# Designing a minibinder against a DUF2482 family protein

The target is a DUF2482 family protein from Mammaliicoccus, or possibly one domain of it.

Target sequence: MNLKEMTTEEIIELVGKKRSEIIELIESIHEQTDLDCYGTIIIGVEDKDKKVYAHGGGSGNIIDIAKLYNANDGLMSIANAAFIHKIVTGVNDEQ

Starting binder, 64 residues: NIGELKFQPTATRTDDGGWKSDLSPEIQKQLDAFLQLLFILSQNPEITSDEAMEKVFEEAMKLQ

Backbone model:
Amino acid sequence: MNLKEMTTEEIIELVGKKRSEIIELIESIHEQTDLDCYGTIIIGVEDKDKKVYAHGGGSGNIIDIAKLYNANDGLMSIANAAFIHKIVTGVNDEQ
Amino acid sequence: NIGELKFQPTATRTDDGGWKSDLSPEIQKQLDAFLQLLFILSQNPEITSDEAMEKVFEEAMKLQ
């Protein structure tokens, strides 16, 4: 697969596919082996017109995942910034 | 079980600065509660047991 020959839409879809493959792998490891496997992923893609696509995902127990964030001050700071942003901007709910 | 997650949405930023997503409302509620859990943990380092974290998450779910 040659990225230079792909359209923007094809690249965005490829990223989403790879994200989904990782989430399914995490779930499969947890379900089919003796290993506990859990996590989250978020990937942003911005095109030349400044349109942003976000592929997110997660699999596992939320307390286990929270411990991963709690073990890393950088990840925790990012999560707290997102929470504060959501609180500040969430006053108007049109949906 | 409470807090068992499986999700893989794609979201696109809209022209008005918001997001359009295929995430179900039920999963969105859990993710909102998760962010609140992380914030509480960051402010309360004495909360370290799974049971205590589960109680915090359950309370956050009620507020969504």
């Amino acid at each position: 697969m040659n990225l230079k020959e792909m359209t923007t839409e094809e690249i965005i879809e490829l990223v989403g596919k790879k994200r989904s493959e990782i989430i399914e792998l995490i779930e499969s490891i947890h379900e089919q082996t003796d290993l506990d496997c859990y996590g989250t992923i978020i990937i942003g893609v911005e095109d030349k017109d400044k349109k942003v696509y976000a592929h997110g995902g997660g699999s596992g127990n939320i307390i286990d995942i929270a411990k991963l964030y709690n073990a890393n001050d950088g990840l925790m700071s990012i999560a707290n910034a997102a929470f504060i942003h959501k609180i500040v901007t969430g006053v108007n709910d049109e949906q | 079980n409470i807090g068992e997650l499986k999700f893989q949405p794609t979201a696109t930023r809209t022209d008005d600065g918001g997001w359009k997503s295929d995430l179900s409302p039920e999963i969105q509620k859990q993710l909102d509660a998760f962010l609140q859990l992380l914030f509480i943990l960051s402010q309360n380092p004495e909360i370290t047991s799974d049971e205590a974290m589960e109680k915090v998450f359950e309370e956050a779910m009620k507020l969504q």

The site has two main parts. A target strand runs from Lys51 through a glycine-rich stretch to Asn61, with Arg19, Ser20, Ile23 and Glu27 on a helix nearby. A largely hydrophobic helical surface extends from Ile62 to Lys86. The binder pairs its first strand with the target strand and lays two helices over the helical surface.

All structures and binding effects here are computed, and only experiments could confirm them. Every substitution is in the binder, and each variant is made from, and compared with, the best design so far.

## Variant 1: p.Glu4Tyr

Q: Is p.Glu4Tyr an upgrade?

A: No, it is predicted to be more of a sidegrade. Glu4, in the binder's first strand, lies against target Asn61 and hydrogen-bonds to it. Tyrosine gives up those contacts and rests on target Gly60 instead. The exchange appears roughly even, and Glu4 stays.

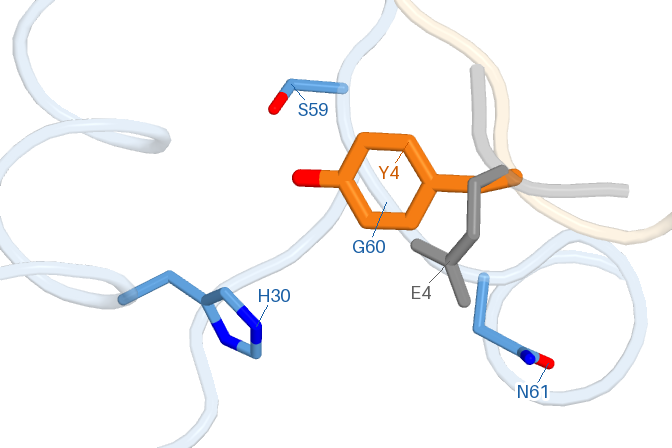
Close-up of p.Glu4Tyr, with the old side chain in gray, the new one in orange, and target His30, Ser59, Gly60 and Asn61 in blue. Only one of the repeated predictions is pictured each time, with dashes for its possible hydrogen bonds; some don't hold up in repeat predictions, and the text doesn't count them.

## Variant 2: p.Pro9Ile

Q: Give a verdict on p.Pro9Ile: tighter, looser, or same binding?

A: Tighter, by prediction. Both residues, midway along the first strand, touch target Gly56 and hydrogen-bond through their backbone to it and to target Arg19. Elsewhere, binder Glu4 gains a hydrogen bond to the target's Asn61 backbone, while binder Thr10 loses its bond to Arg19 and binder Ser42 eases off target Met76. Proline lacks a backbone NH and fits strands poorly, so its removal may explain the gain. Ile9 is carried forward.

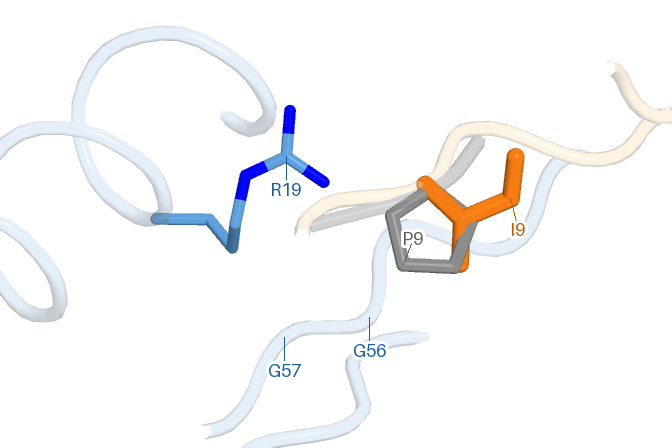
The p.Pro9Ile substitution beside target Arg19, Gly56 and Gly57.

## Variant 3: p.Lys6Arg

Q: True or false: p.Lys6Arg strengthens binding to the target.

A: False; predicted binding is essentially unchanged. In the best design so far, Lys6 of the first strand only grazes target Glu27 and Gly58. Arginine forms salt bridges with target Glu27 and Glu31, but water competes for surface charges, which may be why they add little. Lys6 stays.

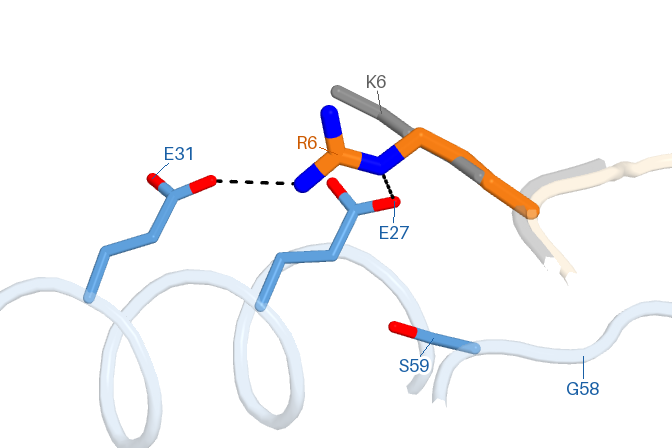
The p.Lys6Arg substitution with target Glu27, Glu31, Gly58 and Ser59.

## Variant 4: p.Thr14Ile

Q: Is p.Thr14Ile an upgrade?

A: No, it is a large predicted downgrade. Thr14, late in the binder's first strand, has no consistent contact with the target, and the isoleucine variant cannot be placed reliably. Contacts therefore do not explain the loss, though an effect on the binder's own fold is possible. Thr14 is kept.

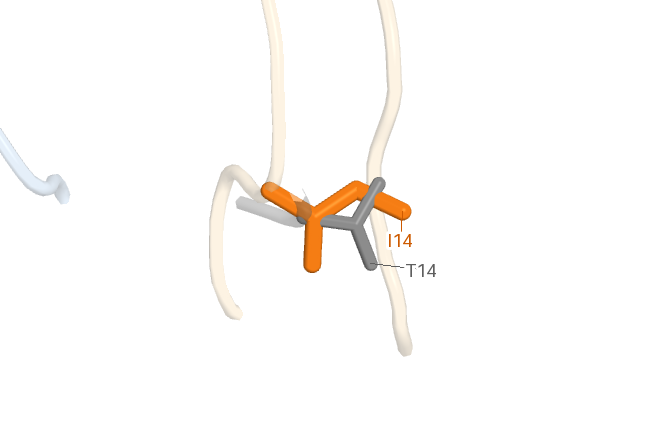
The p.Thr14Ile substitution, with no target residue near enough to be drawn.

## Variant 5: p.Leu35Glu

Q: Give a verdict on p.Leu35Glu: tighter, looser, or same binding?

A: Looser, as modelled. Leu35, on the binder's first helix, leans against target Phe83. Glutamate keeps that contact and adds a salt bridge to target Lys86, while binder Lys6 pairs with target Glu27. The cost of putting a charge against a hydrophobic surface probably outweighs both bridges. Leu35 stays.

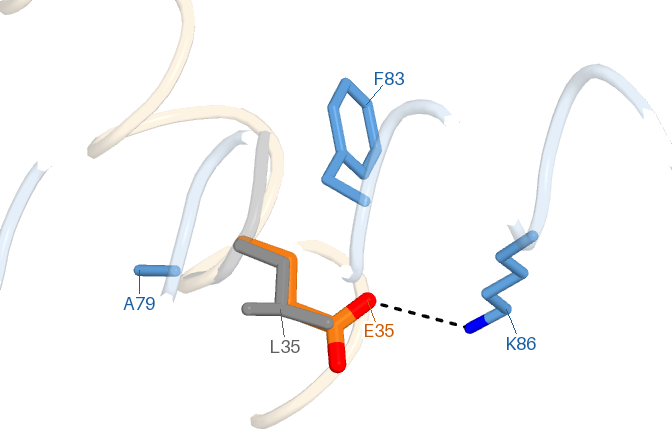
The p.Leu35Glu substitution near target Ala79, Phe83 and Lys86.

## Variant 6: p.Leu38Ser

Q: True or false: p.Leu38Ser strengthens binding to the target.

A: False; computed binding gets much weaker. Leu38 reaches from the first helix into a pocket lined by target Ala66, Tyr69, Met76 and Ala79. Small, polar serine retains only Met76, presumably leaving the hydrophobic pocket underfilled. Binder Lys6 gains its salt bridge to target Glu27 without rescuing the variant. Leu38 is kept.

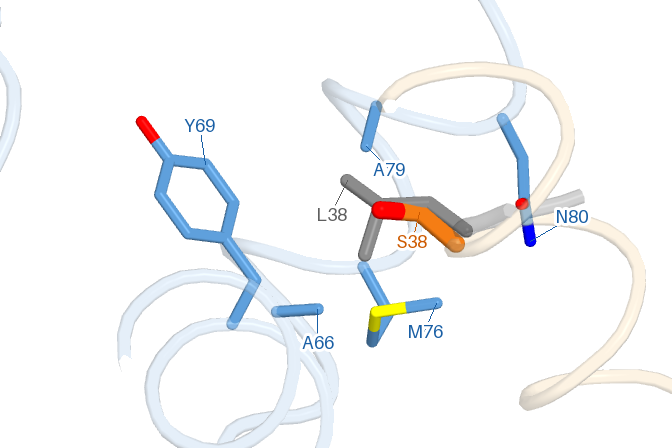
The p.Leu38Ser substitution among target Ala66, Tyr69, Met76, Ala79 and Asn80.

## Variant 7: p.Leu38Phe

Q: Is p.Leu38Phe an upgrade?

A: No, the prediction is a steep downgrade. Phenylalanine meets target Tyr69, Met76 and Ala79 but loses Ala66. New contacts from binder Phe39 to target Ile84 and from binder Lys6 to target Glu27 do not compensate. Taken with the serine result, this suggests that the pocket selects for size and shape as well as hydrophobicity. Leu38 stays.

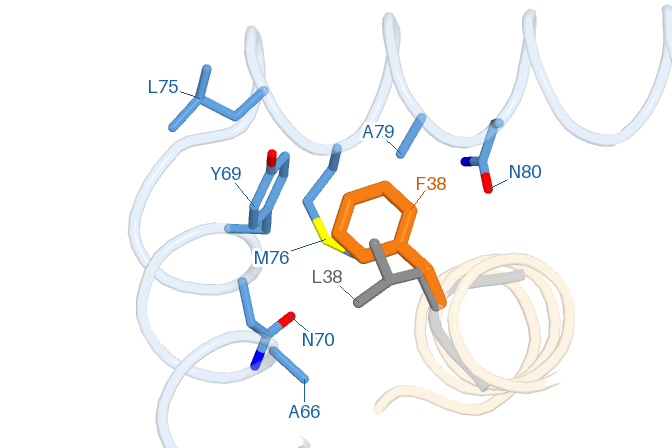
The p.Leu38Phe substitution among target residues including Ala66, Tyr69, Met76 and Ala79.

## Variant 8: p.Leu37Trp

Q: Give a verdict on p.Leu37Trp: tighter, looser, or same binding?

A: Much looser, by prediction. Leu37, on the first helix, only brushes target Ile62, Ile63 and Ala66. Tryptophan presses against them, and binder Glu4 loses a hydrogen bond to target Asn61. More contact need not mean a better fit: the bulky ring may crowd the interface or the binder's own core. Leu37 is retained.

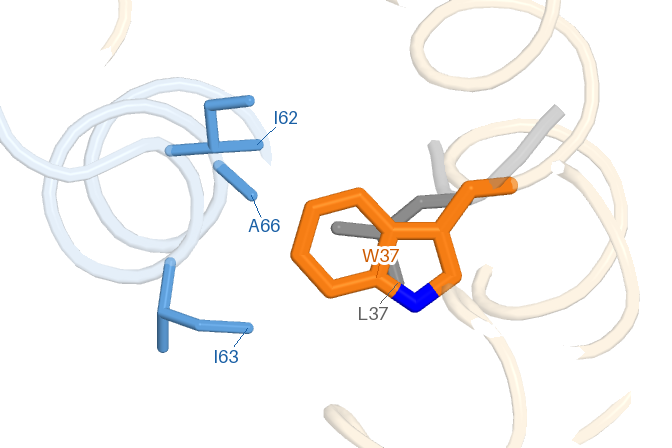
The p.Leu37Trp substitution facing target Ile62, Ile63 and Ala66.

## Variant 9: p.Phe57Val

Q: True or false: p.Phe57Val strengthens binding to the target.

A: False; binding is expected to weaken. Phe57, on the binder's second helix, rests against target Ile62, whereas the shorter valine scarcely reaches Ile62 or Ile63. Lost hydrophobic cover is the likely cause, and a salt bridge gained between binder Lys6 and target Glu27 does not offset it. Phe57 stays.

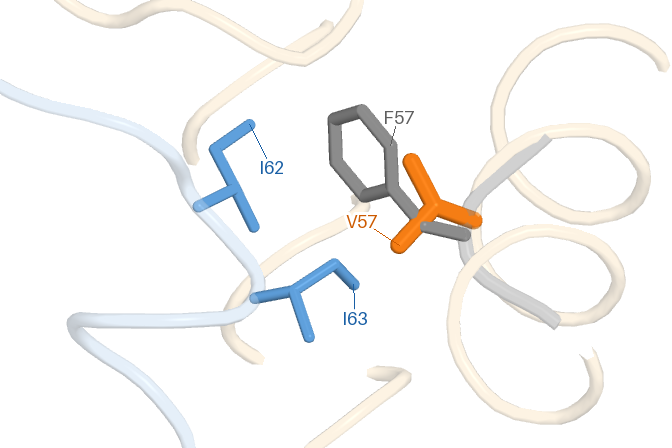
The p.Phe57Val substitution beside target Ile62 and Ile63.

## Variant 10: p.Glu4Thr

Q: Is p.Glu4Thr an upgrade?

A: No, it is modelled as a sidegrade. Binder Glu4 hydrogen-bonds to target Asn61, including its backbone, while threonine makes only glancing contact with target Gly60, Asn61 and Ile62. As with tyrosine, those hydrogen bonds appear dispensable. Glu4 remains.

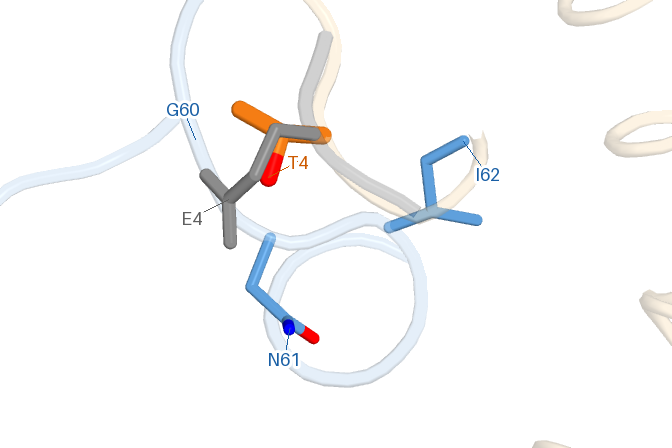
The p.Glu4Thr substitution with target Gly60, Asn61 and Ile62.

## Variant 11: p.Gly3Phe

Q: Give a verdict on p.Gly3Phe: tighter, looser, or same binding?

A: Tighter, as computed. Gly3, in the loop before the first strand, offers only a backbone hydrogen bond to target Ile62. Phenylalanine preserves it and lays its ring on target Ile63, plausibly helping by covering more hydrophobic surface. Binder Lys6 also gains the salt bridge to target Glu27, and binder Glu4 loses its bond to the target's Asn61 backbone. Phe3 is carried forward with Ile9.

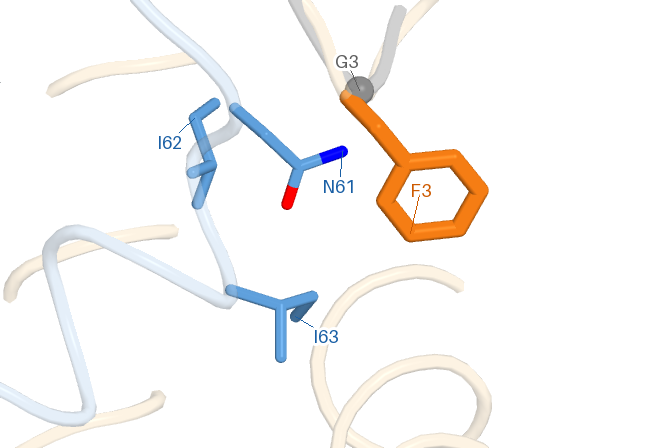
The p.Gly3Phe substitution beside target Asn61, Ile62 and Ile63.

## Variant 12: p.Ser42Gly

Q: True or false: p.Ser42Gly strengthens binding to the target.

A: False; modelled binding stays about level. Ser42, on the first helix, hydrogen-bonds to target Asn80. Glycine loses that bond and only skims target Met76, so the hydroxyl seems to contribute little. Ser42 is kept.

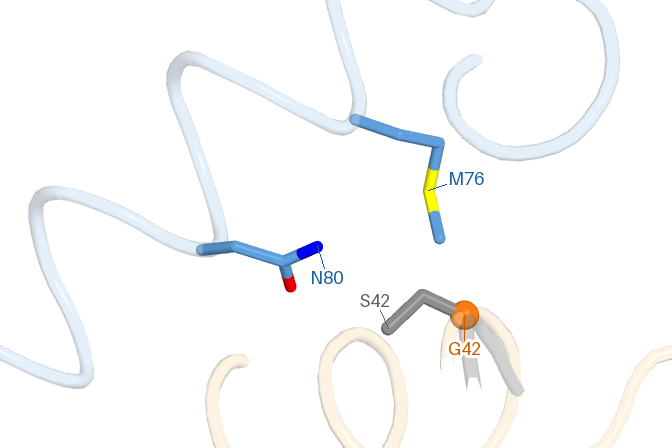
The p.Ser42Gly substitution near target Met76 and Asn80.

## Variant 13: p.Arg13Trp

Q: Is p.Arg13Trp an upgrade?

A: No, the prediction is a sidegrade. At this first-strand position, both residues touch target Val52 and pair with it backbone to backbone. Binder Thr12 and Thr14 gain contact with target Lys51, to no clear benefit. The backbone pairing may matter more than the side chain. Arg13 stays.

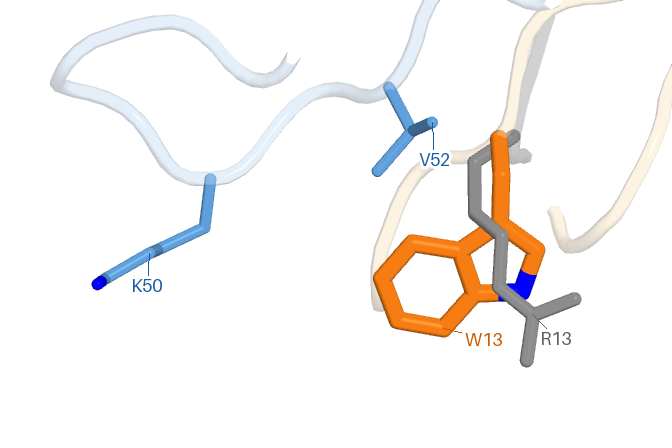
The p.Arg13Trp substitution with target Lys50 and Val52.

## Variant 14: p.Phe3Tyr

Q: Give a verdict on p.Phe3Tyr: tighter, looser, or same binding?

A: About the same, by prediction. Tyrosine keeps both the loop's backbone hydrogen bond to target Ile62 and the ring contact with target Ile63. Either aromatic ring apparently serves, and the added hydroxyl finds no target partner. Phe3 remains.

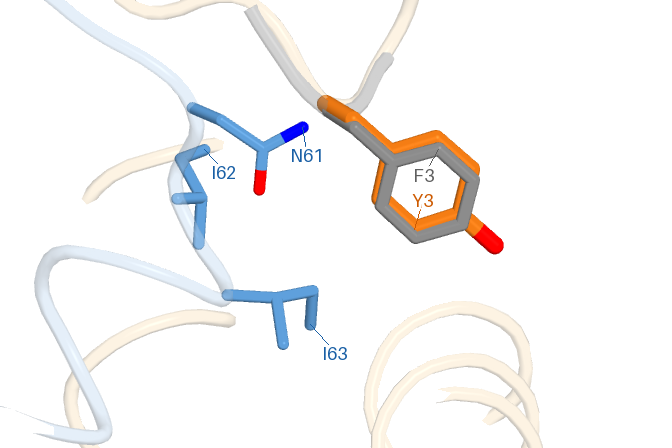
The p.Phe3Tyr substitution beside target Asn61, Ile62 and Ile63.

## Variant 15: p.Asp50Asn

Q: True or false: p.Asp50Asn strengthens binding to the target.

A: False; computed binding hardly changes. Asp50, on the second helix, forms a salt bridge with target Lys67. Asparagine, similar in size but neutral, makes a hydrogen bond there instead, which suggests that the charge is not essential. Asp50 is retained.

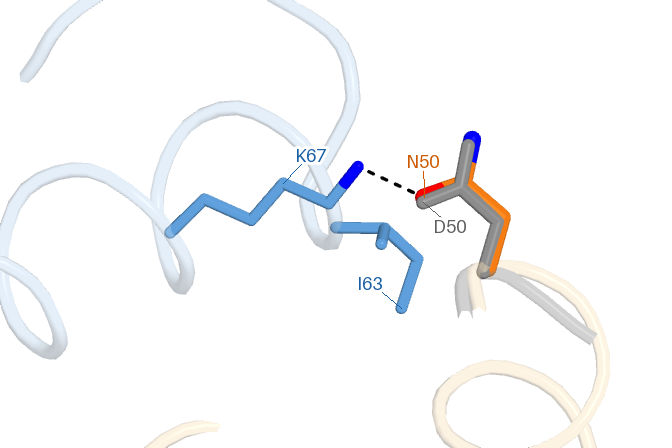
The p.Asp50Asn substitution near target Ile63 and Lys67.

## Variant 16: p.Ile9Tyr

Q: Is p.Ile9Tyr an upgrade?

A: Yes, it is a predicted upgrade. Like isoleucine, tyrosine lies on target Gly56 and makes backbone hydrogen bonds to it and to target Arg19. Elsewhere, binder Lys6 loses its salt bridge to target Glu27, and binder Leu41 loses contact with target Asn70. These contacts do not explain the gain. Tyr9 is carried forward with Phe3.

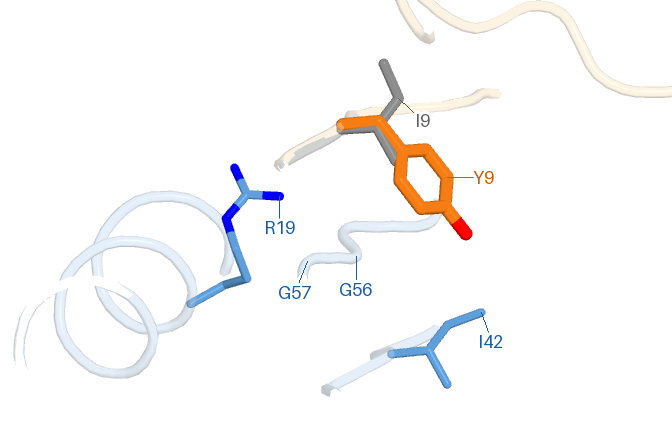
The p.Ile9Tyr substitution with target Arg19, Ile42, Gly56 and Gly57.

## Variant 17: p.Thr12Phe

Q: Give a verdict on p.Thr12Phe: tighter, looser, or same binding?

A: Much the same, as modelled. Thr12, in the first strand, touches target Lys51 and Tyr53, while phenylalanine touches only Tyr53. Any benefit of bringing the aromatic rings together may be cancelled by the lost contact. Thr12 stays.

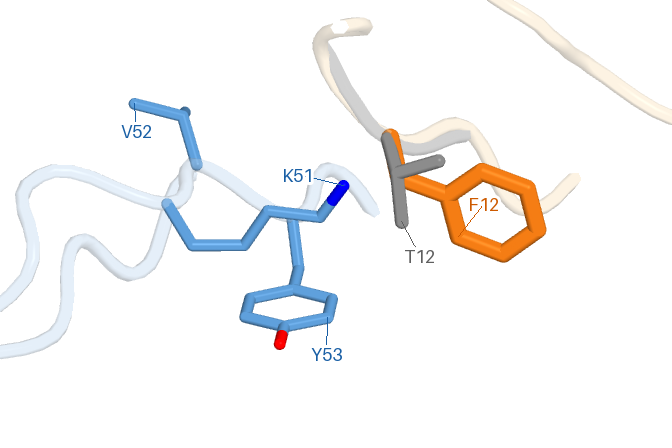
The p.Thr12Phe substitution alongside target Lys51, Val52 and Tyr53.

## Variant 18: p.Tyr9Asn

Q: True or false: p.Tyr9Asn strengthens binding to the target.

A: False; predicted binding is essentially unchanged. Asparagine keeps the backbone hydrogen bonds to target Arg19 and Gly56 but no longer nestles against Gly56. Binder Leu5 and Phe7 pick up contacts with target Gly58 and Gly56, respectively, and binder Gln8 loses a hydrogen bond to Arg19. Since a small polar residue does about as well, tyrosine's advantage over isoleucine is hard to credit to its ring alone. Tyr9 is kept.

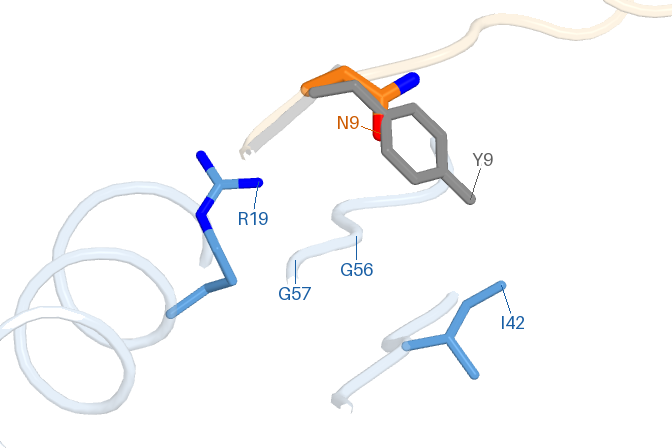
The p.Tyr9Asn substitution with target Arg19, Ile42, Gly56 and Gly57.

## The final design

The best design overall is variant 16, which differs from the start by p.Gly3Phe/p.Pro9Tyr. It is predicted to be far better than the starting binder, and its interface is modelled with confidence.

Final sequence: NIFELKFQYTATRTDDGGWKSDLSPEIQKQLDAFLQLLFILSQNPEITSDEAMEKVFEEAMKLQ

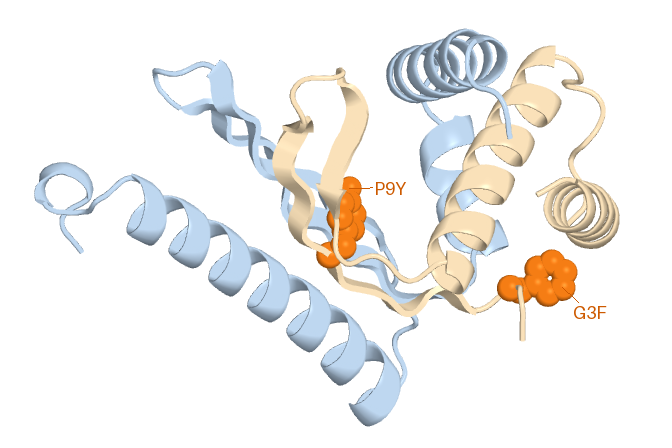
The whole final complex, with the target in pale blue, the binder in pale orange, and the side chains that differ from the start as orange spheres.

## What this target wants from a binder

The predictions favor an extended backbone pairing, in which binder positions 3, 5, 7, 9, 11 and 13 hydrogen-bond to target Ile62, Gly60, Gly58, Gly56, Ala54 and Val52, respectively. Position 3 does well with phenylalanine or tyrosine over target Ile63. At position 9, isoleucine improves on proline and tyrosine improves further, with asparagine about equal to tyrosine.

On the binder's helices, they favor hydrophobic side chains of the right size: Leu35 against target Phe83, Leu38 in the pocket by target Tyr69 and Met76, and Phe57 on target Ile62. Binder Gln8, Trp19, Phe34, Phe39 and Met53 also line the interface, but their preferences are untested.

The changes to avoid are a negative charge at 35, a small polar or aromatic residue at 38, tryptophan's bulk at 37, a shortened side chain at 57, and isoleucine at 14. The substitutions tried at binder positions 4, 6, 12, 13, 42 and 50 make little predicted difference, which suggests that strand pairing and hydrophobic fit deserve more attention than extra salt bridges or side-chain hydrogen bonds.